Student: The target is protein NATD1 from teleost fish, with this sequence: ETARIKTMRPSSLVTSPPDSRPAVVMAQAAQMNVLDINTPLRVEHDKKRRQFNIRLNGSHDRAVLLYEYVGKKTVDLQHTEVPEAYRGREIAKHLAKAAMDFVVEEDLKAHLTCWYIQKYVKENPHPHYLEHILH

The starting minibinder is: NNMSEKEVEELRSELYEKFKSYMLSDFRQEAGDPNYLLTDEEIRFMYANVYKAVEFEIKAALAQ

A model of the two together, with the target as the first chain:
């Protein structure tokens, strides 16, 4: 028992009331997520890097959406990545919206390689998005 | 075959991204330009072939 306590305790025992440890961990994760959500989400479009990004915790954590020009007026919306601590807070939804708005504003055609963007368009089937999507 | 529908879709997505990246890279290597922009016809050709190759591999995986 002492060895287990010591092993867990470098970080351990930590911990709070024993009966609430999983809940405490979940509450801490949820609390961190809420704190970051109170900061306005700003989607930045870096045209040189072909990405949309959101800075989540100062400059250290970013959610990103990557795209590539495959043709002069055609982009492939390739990949969306949200740090694990921020998943479940609809961060990627903001990236997907910015990407689709960009496609419409620039009168581009888009191929949706990224699964999340496919889901976003399926859930938000605006006609002006749909007319710009390659099949 | 023992793959679930979820496992099939995950495999499909992985294969799709891999084959698309390979074909795009191949176009650019053949053009001698890493920033080469495909014509509309080349784009249709690329995605049609990616789709066919992915579905062939999915069918092969399900047949095992």

All structures and binding outcomes here are computed predictions, not laboratory measurements.

What do the binder replacements E17I and I43R do together?

Tutor: The modelled interaction gets much weaker, with no reliable placement of the binder. Its I43 rests against target V70 and T74, while its E17 only grazes target Q78 and T113. A charge probably suits the V70 patch poorly, but either replacement could be responsible. The start remains the working design.

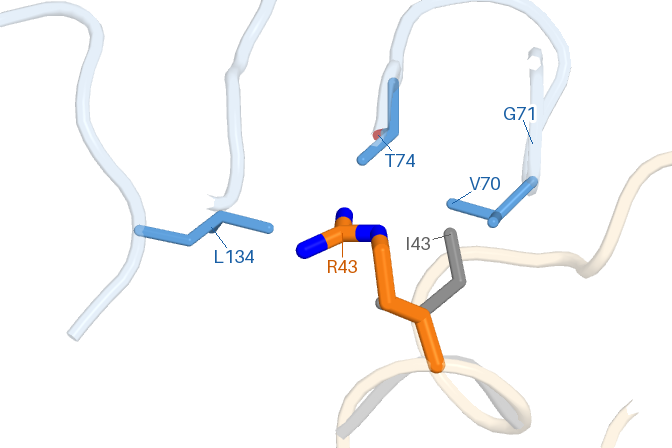
I43R overlaid on the earlier pose near target V70 and T74, with the old side chain gray, the new one orange and target residues blue. The close-ups each come from a single predicted structure, whose polar contacts are dashed; only those that persist from model to model count as bonds in the text.

Student: What about K6E with E9Q?

Tutor: The modelled interaction gets stronger, and this variant becomes the working design. Neither old residue has a steady target contact, but the binder shifts and both E6 and Q9 lie against target W115. Covering that aromatic ring may explain the gain, which belongs to the pair.

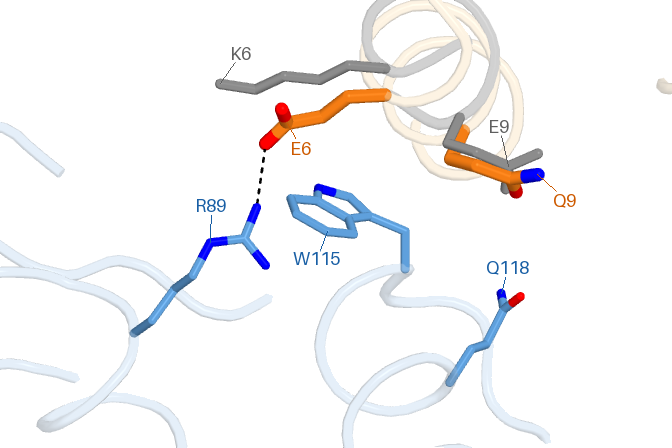
K6E and E9Q near target W115 and Q118, with the old binder overlaid on the new pose.

Student: And E10R with R28Y?

Tutor: Predicted binding weakens sharply, leaving no dependable complex. Binder E10 touches target W115, and binder R28 forms a salt bridge with target E68 and a hydrogen bond to the Y69 backbone. Tyrosine cannot supply that charge pairing, though E10R may hurt too.

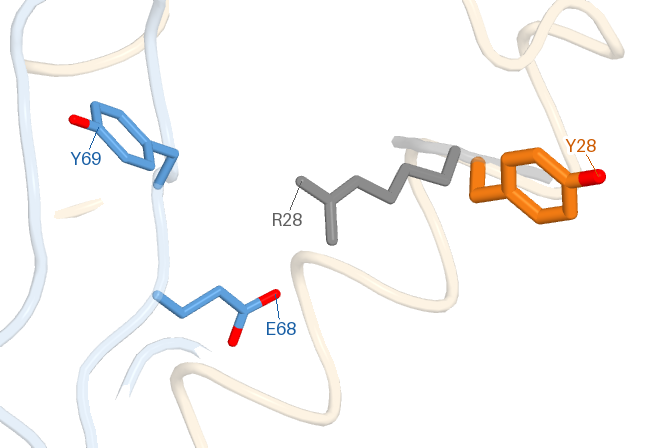
R28Y overlaid on the earlier pose beside target E68 and Y69.

Student: How does S13R fare?

Tutor: It weakens the modelled interaction. Binder S13 hydrogen-bonds to the target backbone at T113 and W115. Arginine still touches W115 but loses those bonds, perhaps because it is too long. The binder shifts, its Y16 gaining a hydrogen bond to target H111 and its M46 leaving target V70.

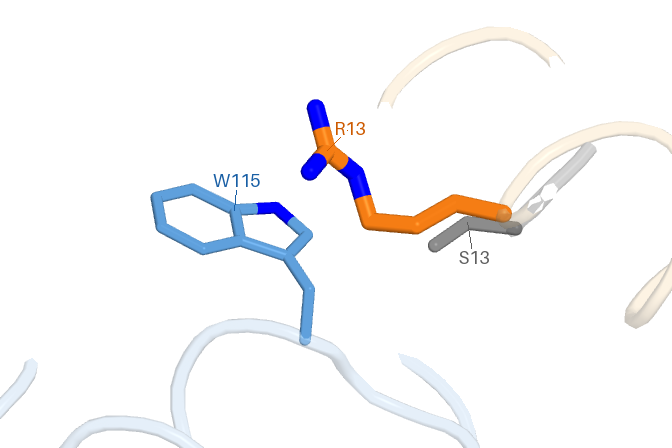
S13R beside target W115, with the old binder overlaid on the new pose.

Student: What happens with Q9V?

Tutor: The computed interaction is weaker. Both glutamine and valine lie against target W115, so the contacts do not explain the difference.

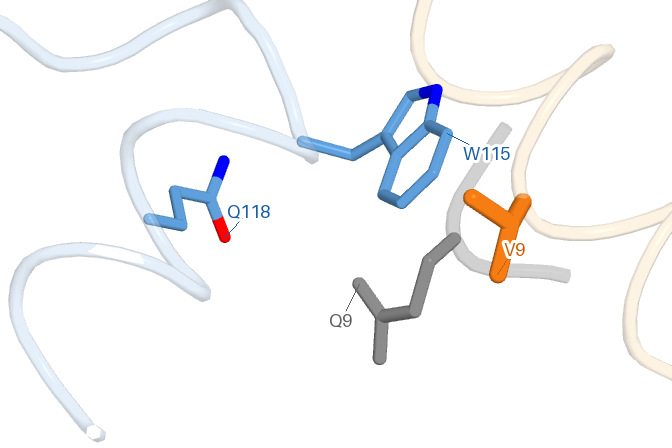
Q9V beside target W115 and Q118.

Student: And L37V, in the binder's loop?

Tutor: Modelled binding becomes far weaker, and the binder's position is uncertain. L37 nestles against target Y69, G71 and K72. Valine is also hydrophobic, but it is shorter and may not reach them.

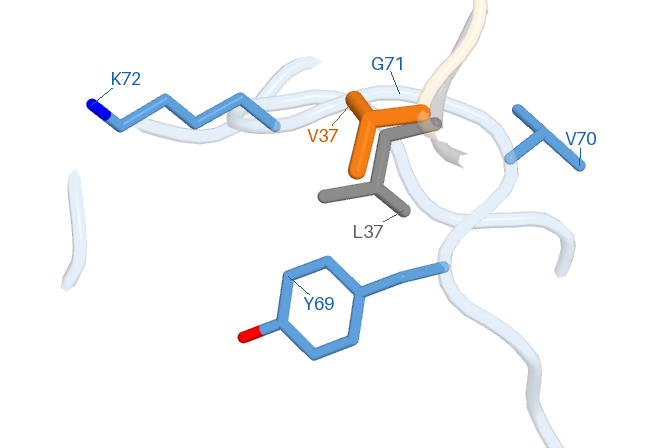
L37V overlaid on the earlier pose near target Y69, G71 and K72.

Student: Suppose Y16V accompanies L37V?

Tutor: Again the predicted interaction is much weaker than the working design's, without a convincing arrangement. This removes the binder ring that leans on target H111, but L37V is already very damaging alone, so the cost of Y16V is unknown.

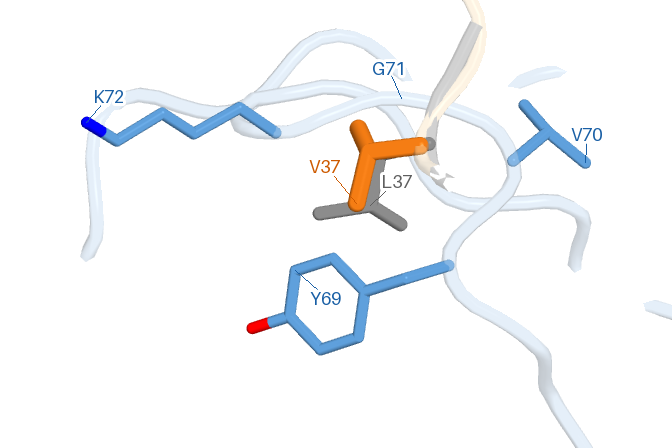
L37V from the paired variant, overlaid on the earlier pose near target Y69, G71 and K72.

Student: What does L37W do?

Tutor: It greatly weakens the modelled interaction. Tryptophan keeps contact with target G71 and K72 but loses Y69, while binder E17 gains a hydrogen bond to target Q78. The site seems to need leucine's shape, beyond simple hydrophobic bulk.

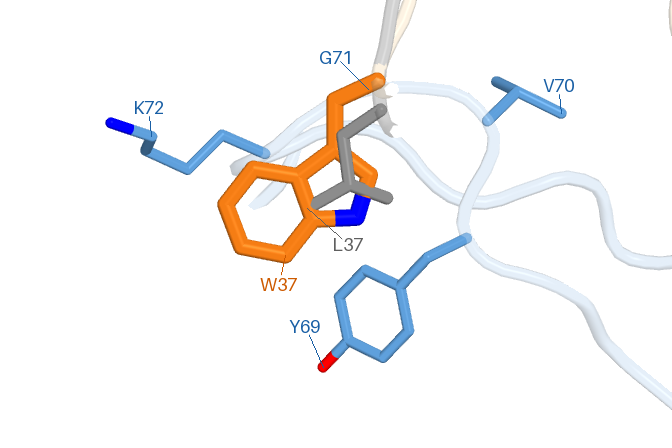
L37W beside target Y69, G71 and K72.

Student: How about E10D with L37K?

Tutor: Computed binding is far weaker, and no trustworthy complex emerges. Aspartate shortens a side chain touching target W115, and lysine puts a positive charge where leucine meets target K72. The other L37 variants make lysine the likelier cause, without clearing E10D.

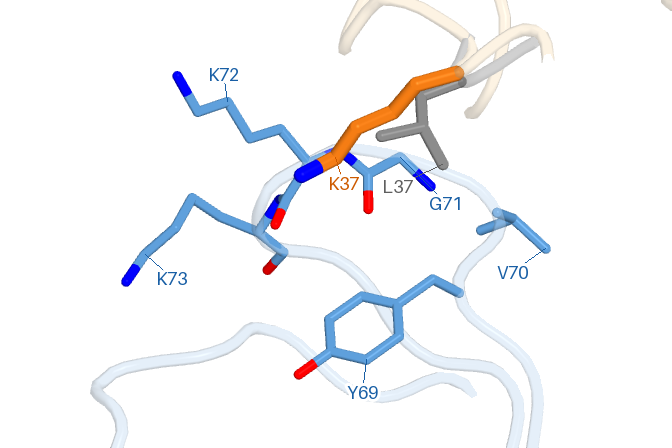
L37K overlaid on the earlier pose near target Y69, K72 and K73.

Student: And I43A with R44E, in the second helix?

Tutor: The modelled interaction weakens greatly, with no settled binding position. Binder R44 has no steady target contact, whereas binder I43 covers target V70 and T74. Alanine probably leaves that patch underfilled, although the charge reversal could also matter.

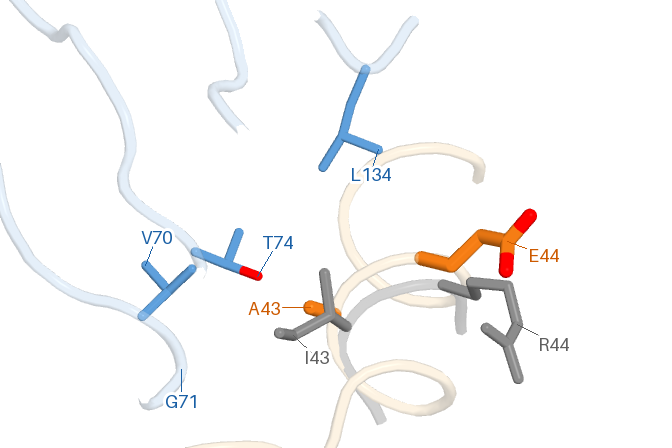
I43A and R44E near target V70, T74 and L134.

Student: What comes of Q9M with Y47I?

Tutor: A much weaker predicted interaction, and no reliable structure for it. Binder Q9 touches target W115, while binder Y47 hydrogen-bonds to target D76 and rests on H111. Isoleucine has neither the hydroxyl nor the ring, a plausible cause that this pair cannot isolate.

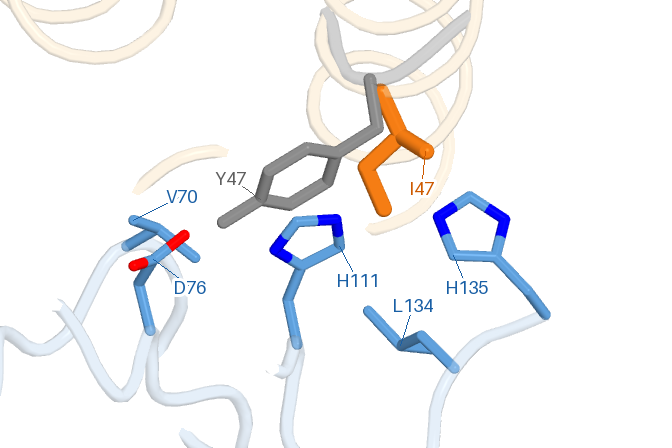
Y47I overlaid on the earlier pose near target D76 and H111.

Student: What about R28M alone?

Tutor: Modelled binding gets far weaker, and the binder cannot be placed with confidence. Methionine is long and flexible, but cannot reproduce arginine's salt bridge to target E68 or its hydrogen bond to the Y69 backbone. Those polar links appear important.

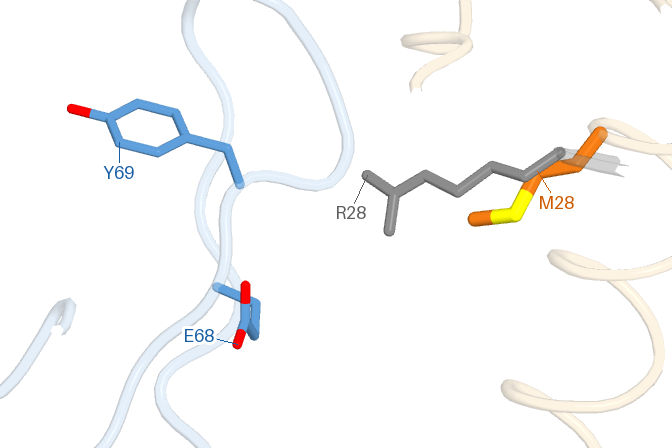
R28M beside target E68 and Y69.

Student: And K20I?

Tutor: The modelled interaction gets much stronger, so I20 joins E6 and Q9 in the working design. Binder K20, in the first helix, forms a salt bridge with target D76 in the starting design, but only rests against it once E6 and Q9 are present. Isoleucine just brushes target D76, Q78 and T113, while binder E17 gains contact with Q78. These contacts hardly explain so large a gain. Possibly it helps to remove a charge that is partly shielded from water and poorly paired.

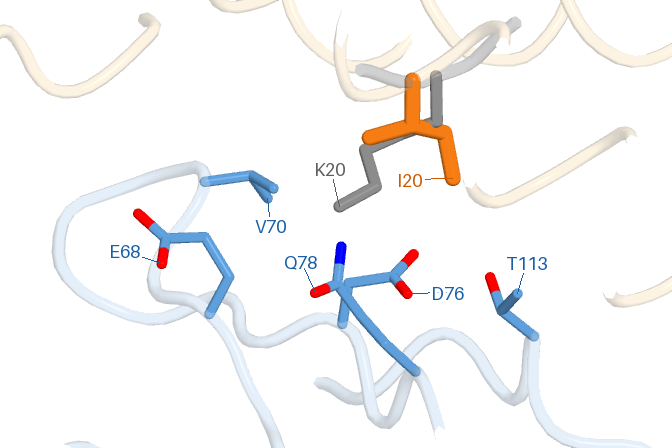
K20I near target D76, Q78 and T113.

Student: How do Q9Y and L37D fare together?

Tutor: They make predicted binding much weaker, with no clear docking arrangement. Tyrosine adds bulk beside target W115, and aspartate replaces the leucine lying against target Y69, G71 and K72. Losing that leucine could suffice, so this says little about Q9Y.

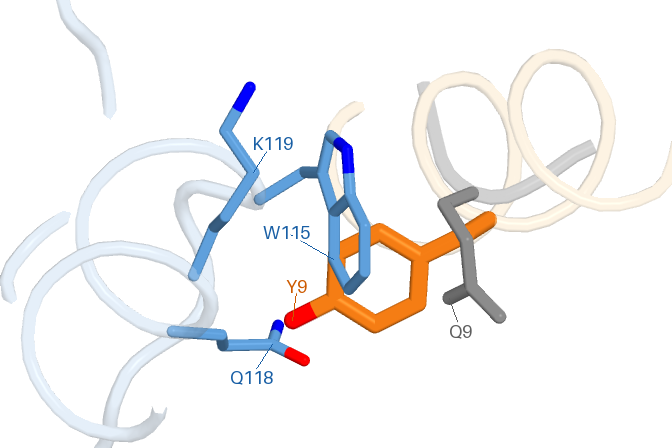
Q9Y overlaid on the earlier pose near target W115, Q118 and K119.

Student: And Q9Y with Y47E?

Tutor: The computed interaction is far weaker here too, and its geometry is uncertain. Glutamate removes the ring against target H111 and might repel target D76, tyrosine's hydrogen-bond partner. Q9Y may share the blame.

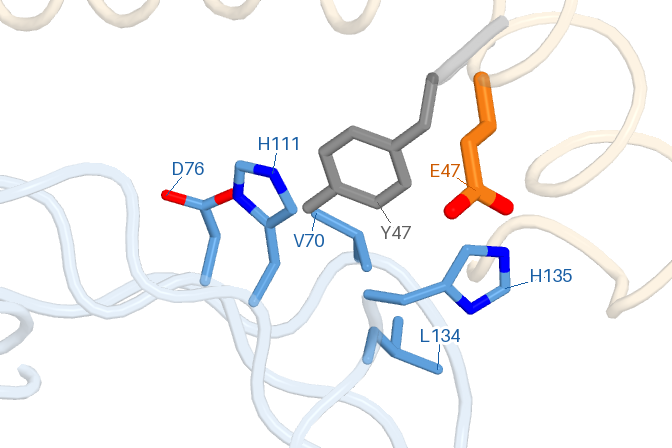
Y47E overlaid on the earlier pose near target D76 and H111.

Student: What happens with E17H and L38M?

Tutor: The modelled interaction gets weaker. Histidine keeps glutamate's contacts with target Q78 and H79 and adds a hydrogen bond to Q78. Methionine preserves the loop's backbone hydrogen bond to target V70. Binder S13 and L24 even gain contacts with target C114 and E68, respectively, so the contacts leave the decline unexplained.

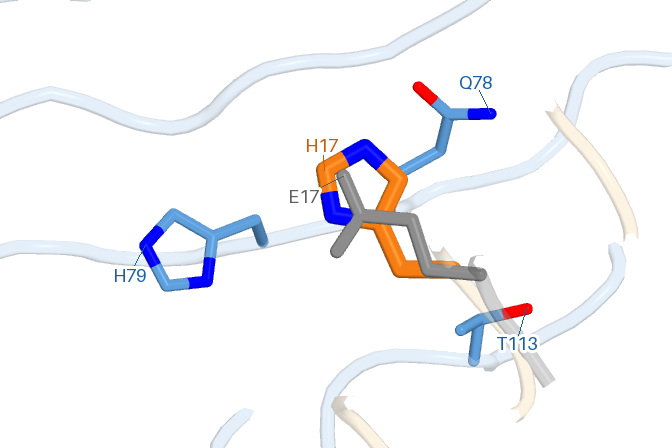
E17H near target Q78, H79 and T113.

Student: What about L38R?

Tutor: Predicted binding weakens greatly, leaving no credible placement. Binder L38 bonds to target V70 backbone to backbone, which arginine could in principle also do. Its charged side chain may instead unsettle the loop.

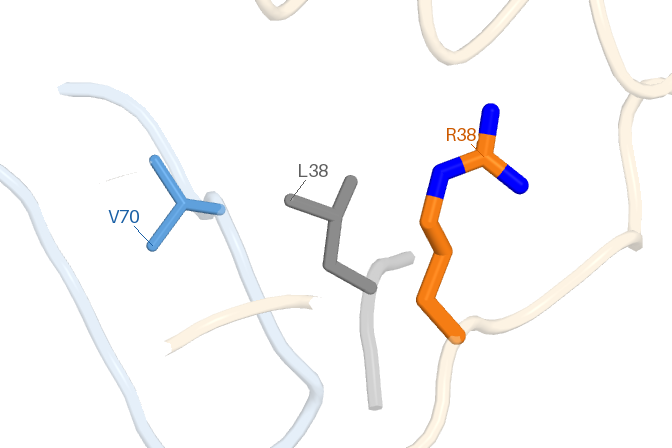
L38R overlaid on the earlier pose beside target V70.

Student: Which design ranks highest overall?

Tutor: The variant carrying K6E, E9Q and K20I. Its modelled interaction is much stronger than the start's, and its interface is confidently predicted.

Its sequence is: NNMSEEEVQELRSELYEKFISYMLSDFRQEAGDPNYLLTDEEIRFMYANVYKAVEFEIKAALAQ

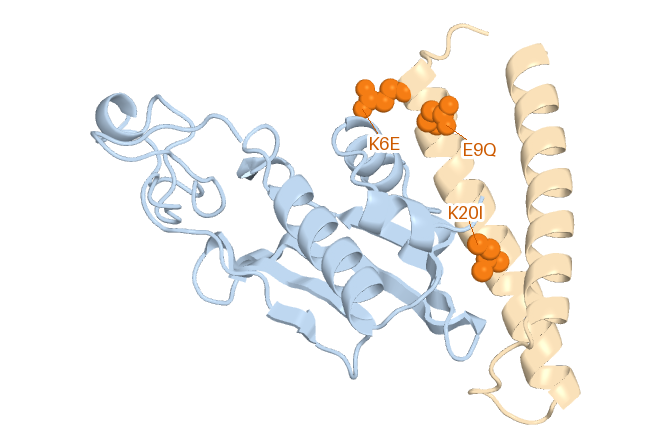
The final complex, with the target pale blue, the binder pale orange and side chains that differ from the start as orange spheres.

Student: What does this target want from a binder?

Tutor: Along the binder's first helix, the predictions favor glutamine at 9 against target W115 and a small serine at 13 bonding to the target backbone. E6 arrives with Q9 but keeps no steady contact in the final model. Binder Y16 lies on target H111 and T113, and binder E17 on target Q78 and H79. Position 20 does better with nonpolar isoleucine than with lysine, while 28 favors arginine, paired with target E68.

In the binder's loop, the predictions favor leucine at 37 against target Y69, G71 and K72, and leucine at 38, whose backbone bonds to target V70. The binder's hydrophobic L24, I43 and M46 surround that valine, and its Y47 offers a hydroxyl to target D76 and a ring to H111.

The predictions argue against arginine at 13 or 38, valine at 9, an uncharged residue at 28, and a smaller or bulkier one at 37. Charges at 37 or 43, trimming I43 and replacing Y47 also look unfavorable, though that evidence comes only from paired replacements.